# A modelled antibody Fv against a Yippee domain

The target is a Yippee domain-containing protein from the Fusarium fujikuroi species complex, possibly one domain of a longer protein. Yippee-like domains are conserved across eukaryotes. The binder is an antibody Fv, a heavy variable domain (H:) paired with a light one (L:). Every structure and every binding effect described here is computed, not measured, and whether any of these designs binds in reality is unknown.

Target sequence: MCSIVTINFYCKRCGTYLGNTVEDRKCAAARLGGRNYHRRGPERRTETYRLKWTDCDDCQYEYSVYCDAIRSGISYPIPNPPFN

Starting design: VH: EVQLQESGPSLVKPSQTLSLTCSVTGDSFAYKMWSWIRKFPGNKLEYMGYITSLGVTLYHPSLKSRISITRDTSKNQHYLQLSSVTTEDTATYYCANGALSYWGEGTLVTVSA VL: DIVLTQSPATLSVTPGDSVSLSCRASQSVSNNLHWYQQKSHESPRLLIKYASTLVSGIPSRFSGSGSGTDFTLSINSVETEDFGMYFCQQPRTPLLTFGGGTKLEIK

In silico complex, binder last:
Amino acid sequence: MCSIVTINFYCKRCGTYLGNTVEDRKCAAARLGGRNYHRRGPERRTETYRLKWTDCDDCQYEYSVYCDAIRSGISYPIPNPPFN
Amino acid sequence: EVQLQESGPSLVKPSQTLSLTCSVTGDSFAYKMWSWIRKFPGNKLEYMGYITSLGVTLYHPSLKSRISITRDTSKNQHYLQLSSVTTEDTATYYCANGALSYWGEGTLVTVSA
Amino acid sequence: DIVLTQSPATLSVTPGDSVSLSCRASQSVSNNLHWYQQKSHESPRLLIKYASTLVSGIPSRFSGSGSGTDFTLSINSVETEDFGMYFCQQPRTPLLTFGGGTKLEIK
Repeated sequence: MCSIVTINFYCKRCGTYLGNTVEDRKCAAARLGGRNYHRRGPERRTETYRLKWTDCDDCQYEYSVYCDAIRSGISYPIPNPPFN
Repeated sequence: EVQLQESGPSLVKPSQTLSLTCSVTGDSFAYKMWSWIRKFPGNKLEYMGYITSLGVTLYHPSLKSRISITRDTSKNQHYLQLSSVTTEDTATYYCANGALSYWGEGTLVTVSA
Repeated sequence: DIVLTQSPATLSVTPGDSVSLSCRASQSVSNNLHWYQQKSHESPRLLIKYASTLVSGIPSRFSGSGSGTDFTLSINSVETEDFGMYFCQQPRTPLLTFGGGTKLEIK
């Protein structure tokens, strides 16, 4: 195990924080059996990923509101940012 | 970390307008929906309504004549106004995001002569 | 409006007991059913979303099941910190509605 990576997730559409996961990632040295690559413990770092609105509870709810308005014939502004 | 904080008076007289502010920090405000919820004595929750990222509102039918939800994107705030209050409007008022996944601390508002 | 009926109104248990709380919807909400916990002097806390998805940071002793109209929140081996109010909530329609709540209290 060469690094402990915290991956933070944000909604691509609205920017809401969606949680994180922690991954243990092996480096080339670990795959080759190197002994000193963890002398001070694994490297810790952070990555950010942006997820589609379909993984965002807020955007999913807003989408359902938008769809209900359209189905009911109610005027509703064009969503911005769009639901892509 | 997202934080929501309700503010406003804790005591309101009957017939007056209840006005509350929700201040949002640590989140993208401009592109989100915001909600107001209240909890009555006796632990009953009522969804009061929302304002969308486009300013479109929905209100609980029983409140529709008395409620206004508005927002100010430049201040990262959204607002609740409830007019013509009675003692039956005594409740703890919460703001939350649209999906109700995170809530403010709540503020108790008592309507009393 | 979708009415959510929770039972029982009060559930008295000893720490270590396993319990189930019921929520029944007046019409199908598919899997659109969330569970909240509210302890004294705290805000509601989301536990389970979409009937069965455990929210990150919530203890694994909590689980949810059901679909359509009948839903269950289960707590395996209740801990003293679990006492409080539990609410179900449906997001199937734009007007969100809550159940009347179940009070989980120490016996």

## The site

Residues are numbered sequentially along each chain. Binder residues carry H: or L:, and residues without a prefix belong to the target.

The modelled site has three parts. A helix presents Asp57, Asp58, Tyr61, Glu62, Val65 and Asp68, so it is largely acidic with an aromatic ring in its middle. One loop, Lys12 to Tyr17, brings positive charge and exposed backbone. A second loop, Tyr76 to Pro81, is rich in proline and mostly apolar.

Each variant below is built on the parent, the best design so far, and is compared with it. The starting design is the first parent.

## CDR-H1 and its neighbours

The first variant is H:M33W + L:L96Y. In the parent, H:Met33 in CDR-H1 packs on Tyr61 and Glu62, while L:Leu96 in CDR-L3 packs on Tyr61 from the light-chain side. Both substitutions place a larger aromatic ring around the same target tyrosine. Predicted affinity decreases sharply, and the parent stays. The model finds no reliable placement for this variant, so its contacts cannot be read. Crowding around Tyr61 is a plausible cause, but the pair does not show which ring matters more.

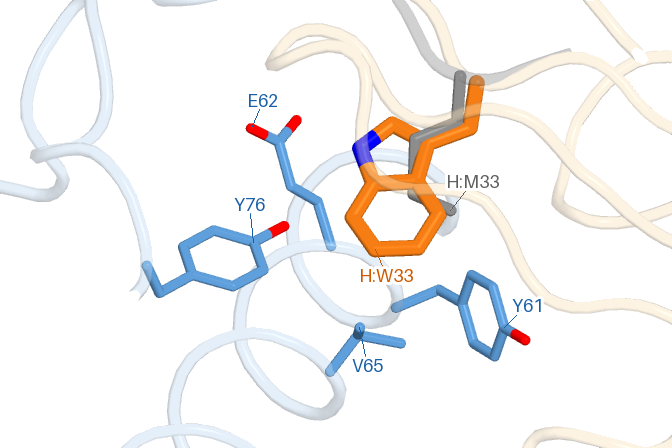
Close-up of H:M33W with target residues Tyr61, Glu62, Val65 and Tyr76; the old side chain is gray, the new one orange and the target blue. Here and below, any dashes link polar atoms that lie close in one sampled model; some don't hold up in repeat predictions, and the text doesn't count them.

The next variant, H:S28N + H:S53R, changes two small polar residues. H:Ser28 (CDR-H1) hydrogen-bonds to the backbone of Cys14 and packs on Gly15. H:Ser53 (CDR-H2) hydrogen-bonds to Glu62. The variant is predicted to impair binding, so the parent is kept. H:Asn28 still packs on Gly15 but loses the hydrogen bond. H:Arg53 forms a salt bridge with Glu62, yet it also sits close to Arg13, and repulsion between the like charges probably offsets some of that gain. H:Tyr31 and H:Lys32 each lose a packing contact as well.

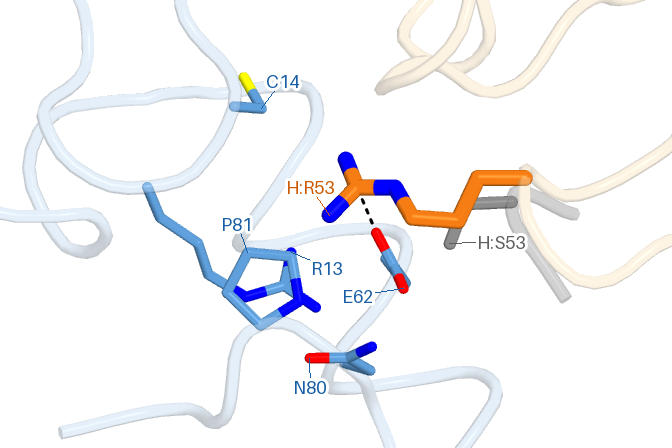
Close-up of H:S53R with target residues Arg13, Cys14, Glu62, Asn80 and Pro81.

H:Y31R + L:P91S comes next. H:Tyr31 in CDR-H1 packs on Cys14 and Pro81, and L:Pro91 in CDR-L3 makes only marginal contact with Tyr61. Predicted affinity increases, and this variant becomes the new parent. H:Arg31 packs on the same two residues as the tyrosine did, and L:Ser91 has no lasting contact with the target. The contacts therefore do not explain the gain, and the pair does not show which substitution brings it.

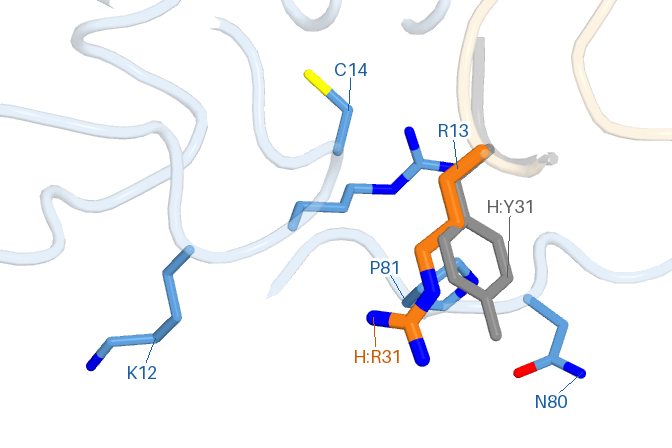
Close-up of H:Y31R with target residues Lys12, Arg13, Cys14, Asn80 and Pro81.

H:R31W + H:Y50L returns to position 31, where the arginine now packs on Cys14 and Pro81. It also changes H:Tyr50, a CDR-H2 residue that packs on Tyr61 and Val65. The outcome is a predicted decrease in affinity, and the parent remains in place. H:Trp31 keeps Pro81 but loses Cys14, and H:Leu50 keeps Tyr61 but loses Val65. New hydrogen bonds from H:Tyr47 to Tyr61 and from H:Thr52 to Tyr76 do not make up the difference. Reduced packing at both positions may be the reason, though the two effects cannot be separated.

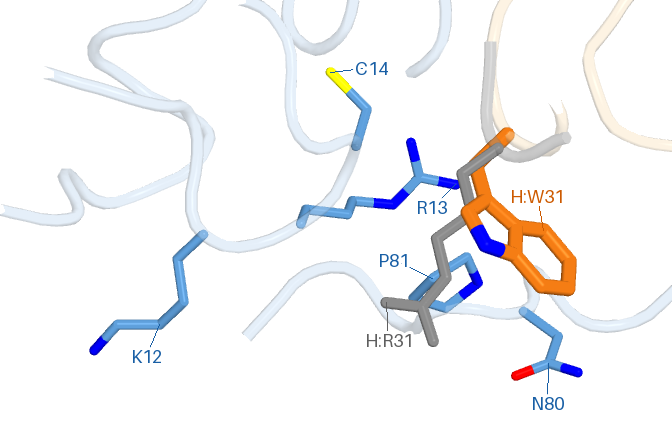
Close-up of H:R31W with target residues Lys12, Arg13, Cys14, Asn80 and Pro81.

## CDR-H2 along the proline-rich loop

H:S53H + H:V56I alters two CDR-H2 positions. H:Ser53 hydrogen-bonds to Glu62, and H:Val56 packs on Tyr76 and Pro77. The variant is predicted to impair binding and is not carried forward. H:His53 turns to the backbone of Asn80 and gives up Glu62, while H:Ile56 packs on the same two residues as valine. Losing the polar contact with acidic Glu62 is a likely contributor, but a cost from the larger isoleucine cannot be ruled out.

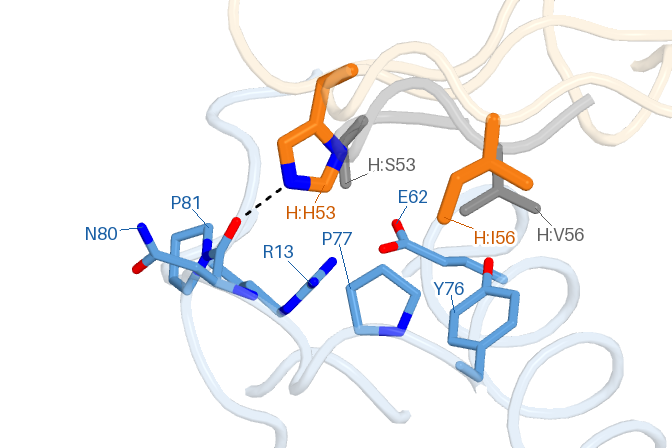
Close-up of H:S53H and H:V56I with target residues Arg13, Glu62, Tyr76, Pro77, Asn80 and Pro81.

H:V56F tests position 56 alone, replacing the compact valine against Tyr76 and Pro77 with an aromatic ring. Predicted affinity falls by a large margin, and the parent is unchanged. H:Phe56 still packs on both residues, so the contacts alone do not account for the drop. The ring may simply be too bulky for this spot.

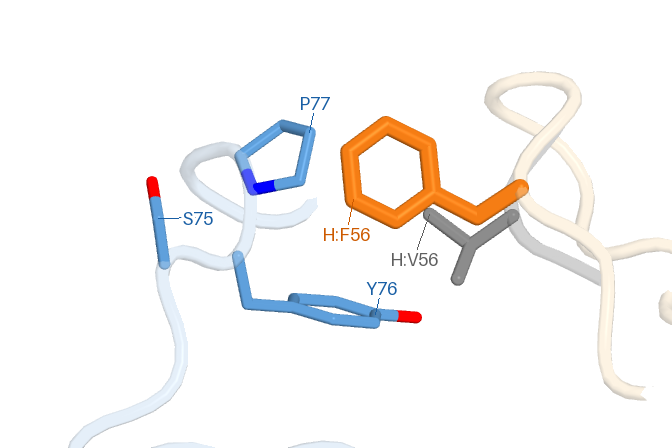
Close-up of H:V56F with target residues Ser75, Tyr76 and Pro77.

H:T52S trims one methyl group from a CDR-H2 residue that lies at the edge of Glu62 and Tyr76, with only slight contact to either. Predicted affinity is essentially unchanged, and the parent stays. H:Ser52 gains a hydrogen bond to Tyr76, which may roughly balance the lost methyl.

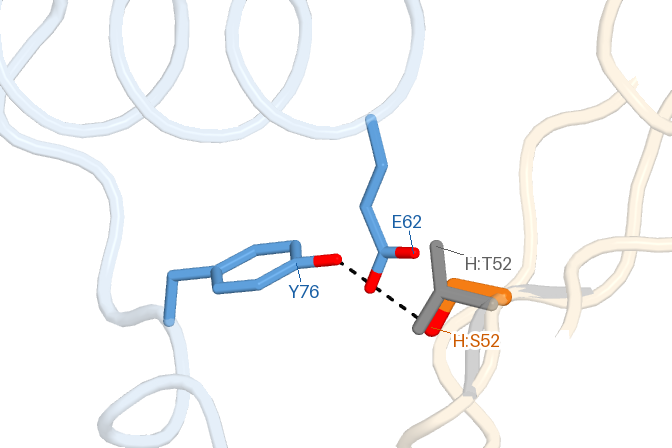
Close-up of H:T52S with target residues Glu62 and Tyr76.

## CDR-H3 facing Asp58

H:S28Q + H:G98T pairs the CDR-H1 serine, with its hydrogen bond to the Cys14 backbone and its packing on Gly15, with a CDR-H3 glycine whose own backbone hydrogen-bonds to Asp58. The predicted effect is weaker binding, and the parent is retained. H:Thr98 keeps the backbone bond, adds a side-chain hydrogen bond to Asp58 and packs on Tyr61. H:Gln28 packs on Cys14 and Gly15 without the former hydrogen bond, and H:Ser53 loses its bond to Glu62. Those two polar losses may outweigh what threonine adds.

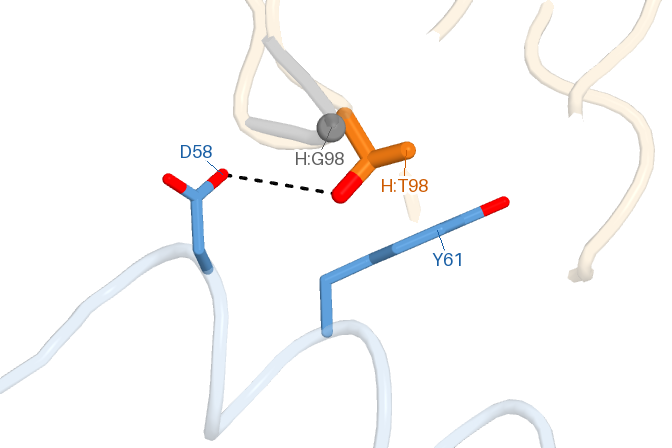
Close-up of H:G98T with target residues Asp58 and Tyr61.

H:M33W + H:A99H combines the CDR-H1 methionine that packs on Tyr61 and Glu62 with a CDR-H3 alanine. H:Ala99 packs on Asp57 and Asp58 and gives a backbone hydrogen bond to Asp58. Predicted affinity drops steeply, and the parent holds. With no trustworthy pose, the new contacts are unknown. Both replacements are much larger than the originals, so crowding is a reasonable guess, but the blame cannot be divided.

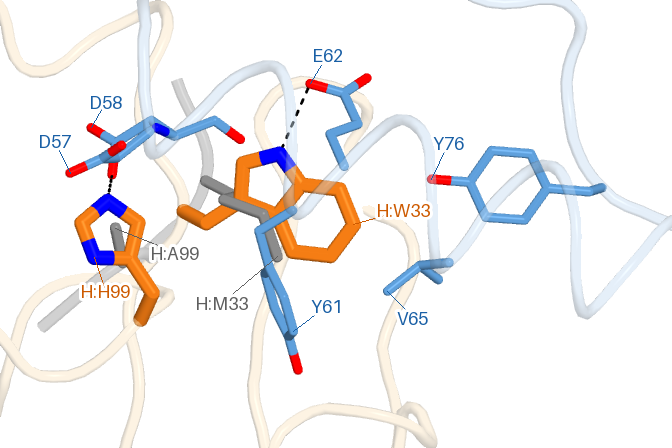
Close-up of H:M33W and H:A99H with target residues Asp57, Asp58, Tyr61, Glu62, Val65 and Tyr76.

H:V56L + H:G98N changes the valine against Tyr76 and Pro77 together with the glycine that reaches Asp58 through its backbone. The variant is predicted to impair binding severely, so it is set aside. The model again gives no dependable arrangement, and the contacts offer no explanation. Both side chains grow, and either could be responsible.

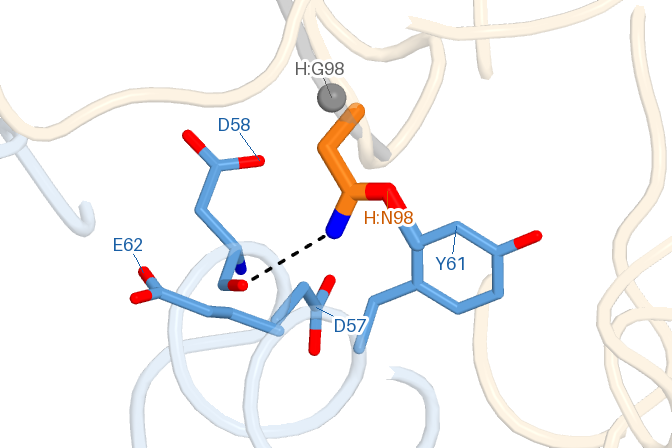
Close-up of H:G98N with target residues Asp57, Asp58, Tyr61 and Glu62.

H:D27L + H:G98N keeps the same change at glycine 98 and pairs it with a different one. H:Asp27 in CDR-H1 lies near Gly15, Thr16 and Tyr17 with little contact, and leucine removes its negative charge. Here too the predicted loss of affinity is large, and the parent stands. The pose is too uncertain to interpret, and neither substitution is tested alone.

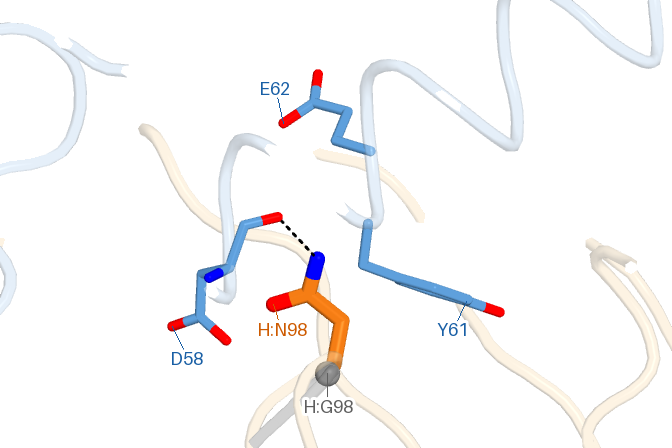
Close-up of H:G98N with target residues Asp58, Tyr61 and Glu62.

## The light-chain framework and the tip of CDR-H2

L:K49R swaps one positive residue for another. L:Lys49, in the light-chain framework, forms a salt bridge with Asp57 and packs on it. Predicted affinity decreases, and the parent is kept. L:Arg49 preserves the salt bridge but not the packing, so charge alone does not appear to be enough here.

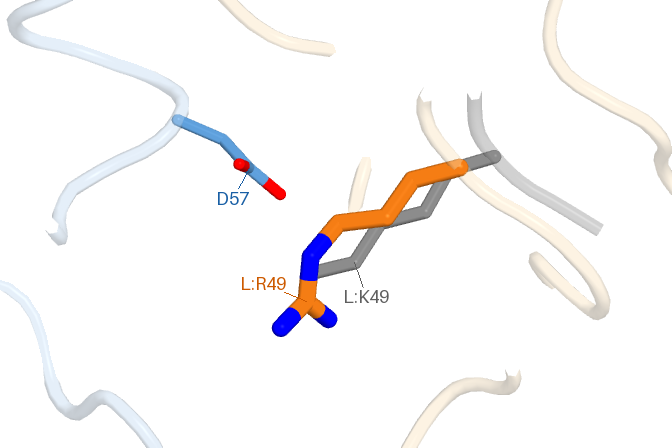
Close-up of L:K49R with target residue Asp57.

H:L54V shortens an apolar side chain in CDR-H2. In the parent, H:Leu54 packs on Pro77. The variant is predicted to improve binding and becomes the new parent. H:Val54 packs on Tyr76, Pro77 and Pro79. Nearby, H:Thr52 gains a hydrogen bond to Tyr76, and H:Ser53 gains one to Arg13 and a backbone one to Glu62, while H:Ser28 stops packing on Gly15. The smaller side chain seems to suit this apolar loop better.

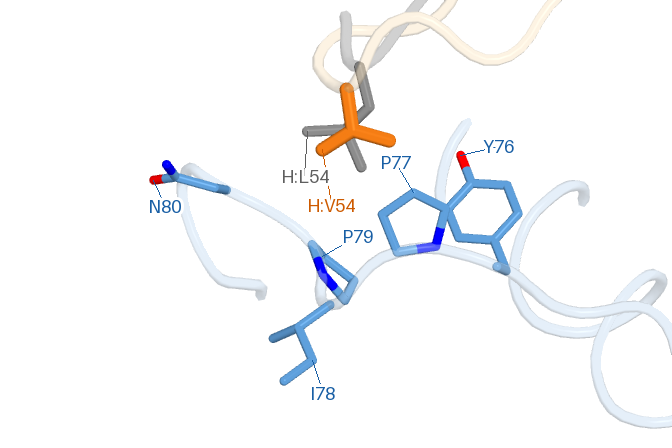
Close-up of H:L54V with target residues Tyr76, Pro77, Ile78, Pro79 and Asn80.

H:Y50V replaces the CDR-H2 tyrosine that packs on Tyr61 and Val65 with a much smaller apolar residue. Predicted affinity stays about the same, so the parent does not change. H:Val50 packs on Tyr61 only, but H:Thr52 and L:Pro94 now pack on Val65 and H:Tyr47 hydrogen-bonds to Tyr61. Against this, H:Ser53 loses Arg13, H:Val56 loses Pro77 and H:Tyr102 loses its hydrogen bond to the Tyr17 backbone. Gains and losses appear to cancel.

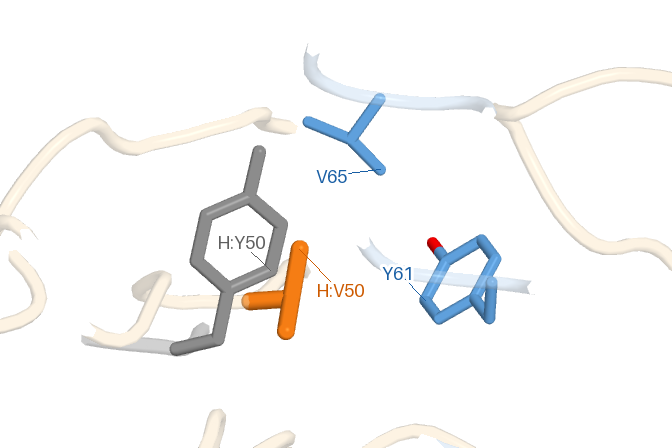
Close-up of H:Y50V with target residues Tyr61 and Val65.

## Around Tyr61, and across to Thr16

H:M33I + L:L96R changes both the methionine on Tyr61 and Glu62 and the light-chain leucine on Tyr61. One replacement is a branched apolar residue, the other a long, charged one. The result is a large predicted decrease in affinity, and the parent is retained. There is no reliable pose to examine. A charge in place of leucine may be costly beside the aromatic ring, but the role of isoleucine remains open.

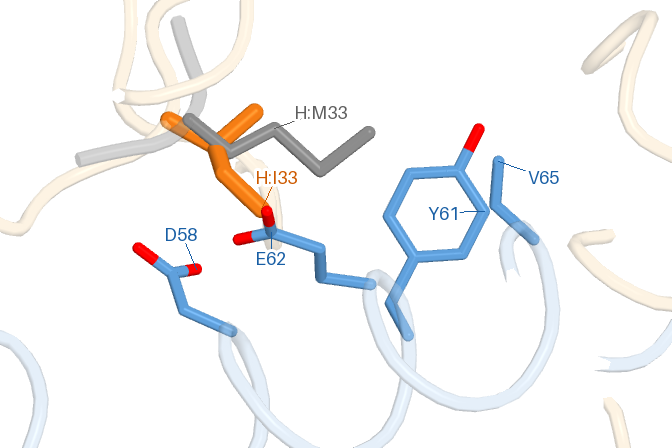
Close-up of H:M33I, laid onto the earlier design's pose, with target residues Asp58, Tyr61, Glu62 and Val65.

H:D27W + H:M33Y again alters methionine 33, this time with H:Asp27, which packs on Tyr10 in this parent. Binding is predicted to be strongly impaired, and the parent stays. H:Tyr33 still packs on Tyr61 and Glu62, and H:Trp27 packs on Thr16. H:Ala99 and L:Ser91 now pack on Tyr61, and L:His34 hydrogen-bonds to it. However, H:Tyr50 no longer packs on Tyr61, L:Pro94 loses its backbone hydrogen bond there, and H:Ser53 loses Arg13. The added bulk may disturb this shared contact area, though the size of the drop is not fully explained.

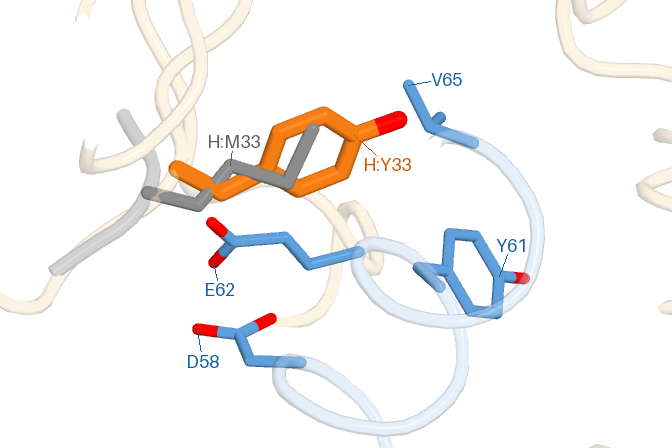
Close-up of H:M33Y with target residues Asp58, Tyr61, Glu62 and Val65.

H:A30R + H:N97Q joins a CDR-H1 alanine that has no lasting target contact with a CDR-H3 asparagine that hydrogen-bonds to Asp58 and packs on it. Predicted affinity increases, and the variant becomes the parent. H:Arg30 also lacks a steady contact. H:Gln97 keeps Asp58 and adds a hydrogen bond to Thr16, while H:Lys32 exchanges its own bond to Thr16 for one to the Cys14 backbone. Glutamine's extra length plausibly helps it reach both residues, but a contribution from H:Arg30 cannot be excluded.

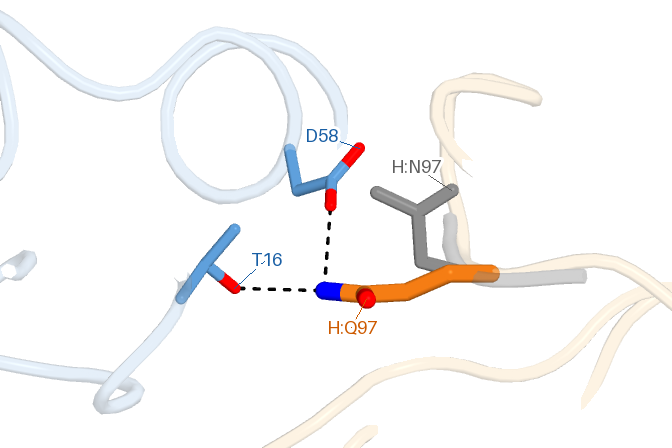
Close-up of H:N97Q with target residues Thr16 and Asp58.

## The best design

The best design is this last parent, which carries H:A30R, H:Y31R, H:L54V, H:N97Q and L:P91S. Its predicted affinity is far higher than that of the starting design, and its modelled interface is confident.

Best design: VH: EVQLQESGPSLVKPSQTLSLTCSVTGDSFRRKMWSWIRKFPGNKLEYMGYITSVGVTLYHPSLKSRISITRDTSKNQHYLQLSSVTTEDTATYYCAQGALSYWGEGTLVTVSA VL: DIVLTQSPATLSVTPGDSVSLSCRASQSVSNNLHWYQQKSHESPRLLIKYASTLVSGIPSRFSGSGSGTDFTLSINSVETEDFGMYFCQQSRTPLLTFGGGTKLEIK

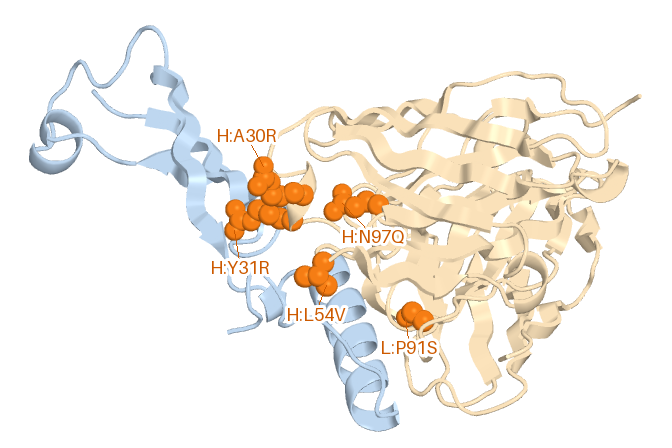
The whole final complex, with the target pale blue, the binder pale orange and the side chains that differ from the start shown as orange spheres.

## What this target wants from a binder

Around Tyr61, the predictions favor keeping H:Met33 and L:Leu96. Tryptophan, isoleucine and tyrosine at 33, and tyrosine and arginine at 96, all appear in variants with large predicted losses, although always alongside another change. H:Tyr50 is more forgiving, since valine alone does about as well.

Against the proline-rich loop, the predictions favor compact apolar side chains. Valine is the clear choice over leucine at H:54. At H:56, phenylalanine alone is strongly disfavored, and isoleucine and leucine occur only in weaker combinations.

For the acidic helix, a small polar H:Ser53 is the safest choice near both Glu62 and Arg13, as arginine and histidine each feature in a weaker pair. L:Lys49 is preferred to arginine opposite Asp57. H:Gly98 and H:Ala99 are best left small, though their larger replacements are never tested alone.

On the Lys12 to Tyr17 loop, H:Ser28 looks worth keeping for its hydrogen bond to the Cys14 backbone. H:Gln97, which spans Thr16 and Asp58, and H:Arg31 both belong to favored pairs, so their individual value is likely but unproven. Overall, the predictions reward side chains that fit closely and make specific polar contacts, and they give little support to adding bulk or charge for its own sake.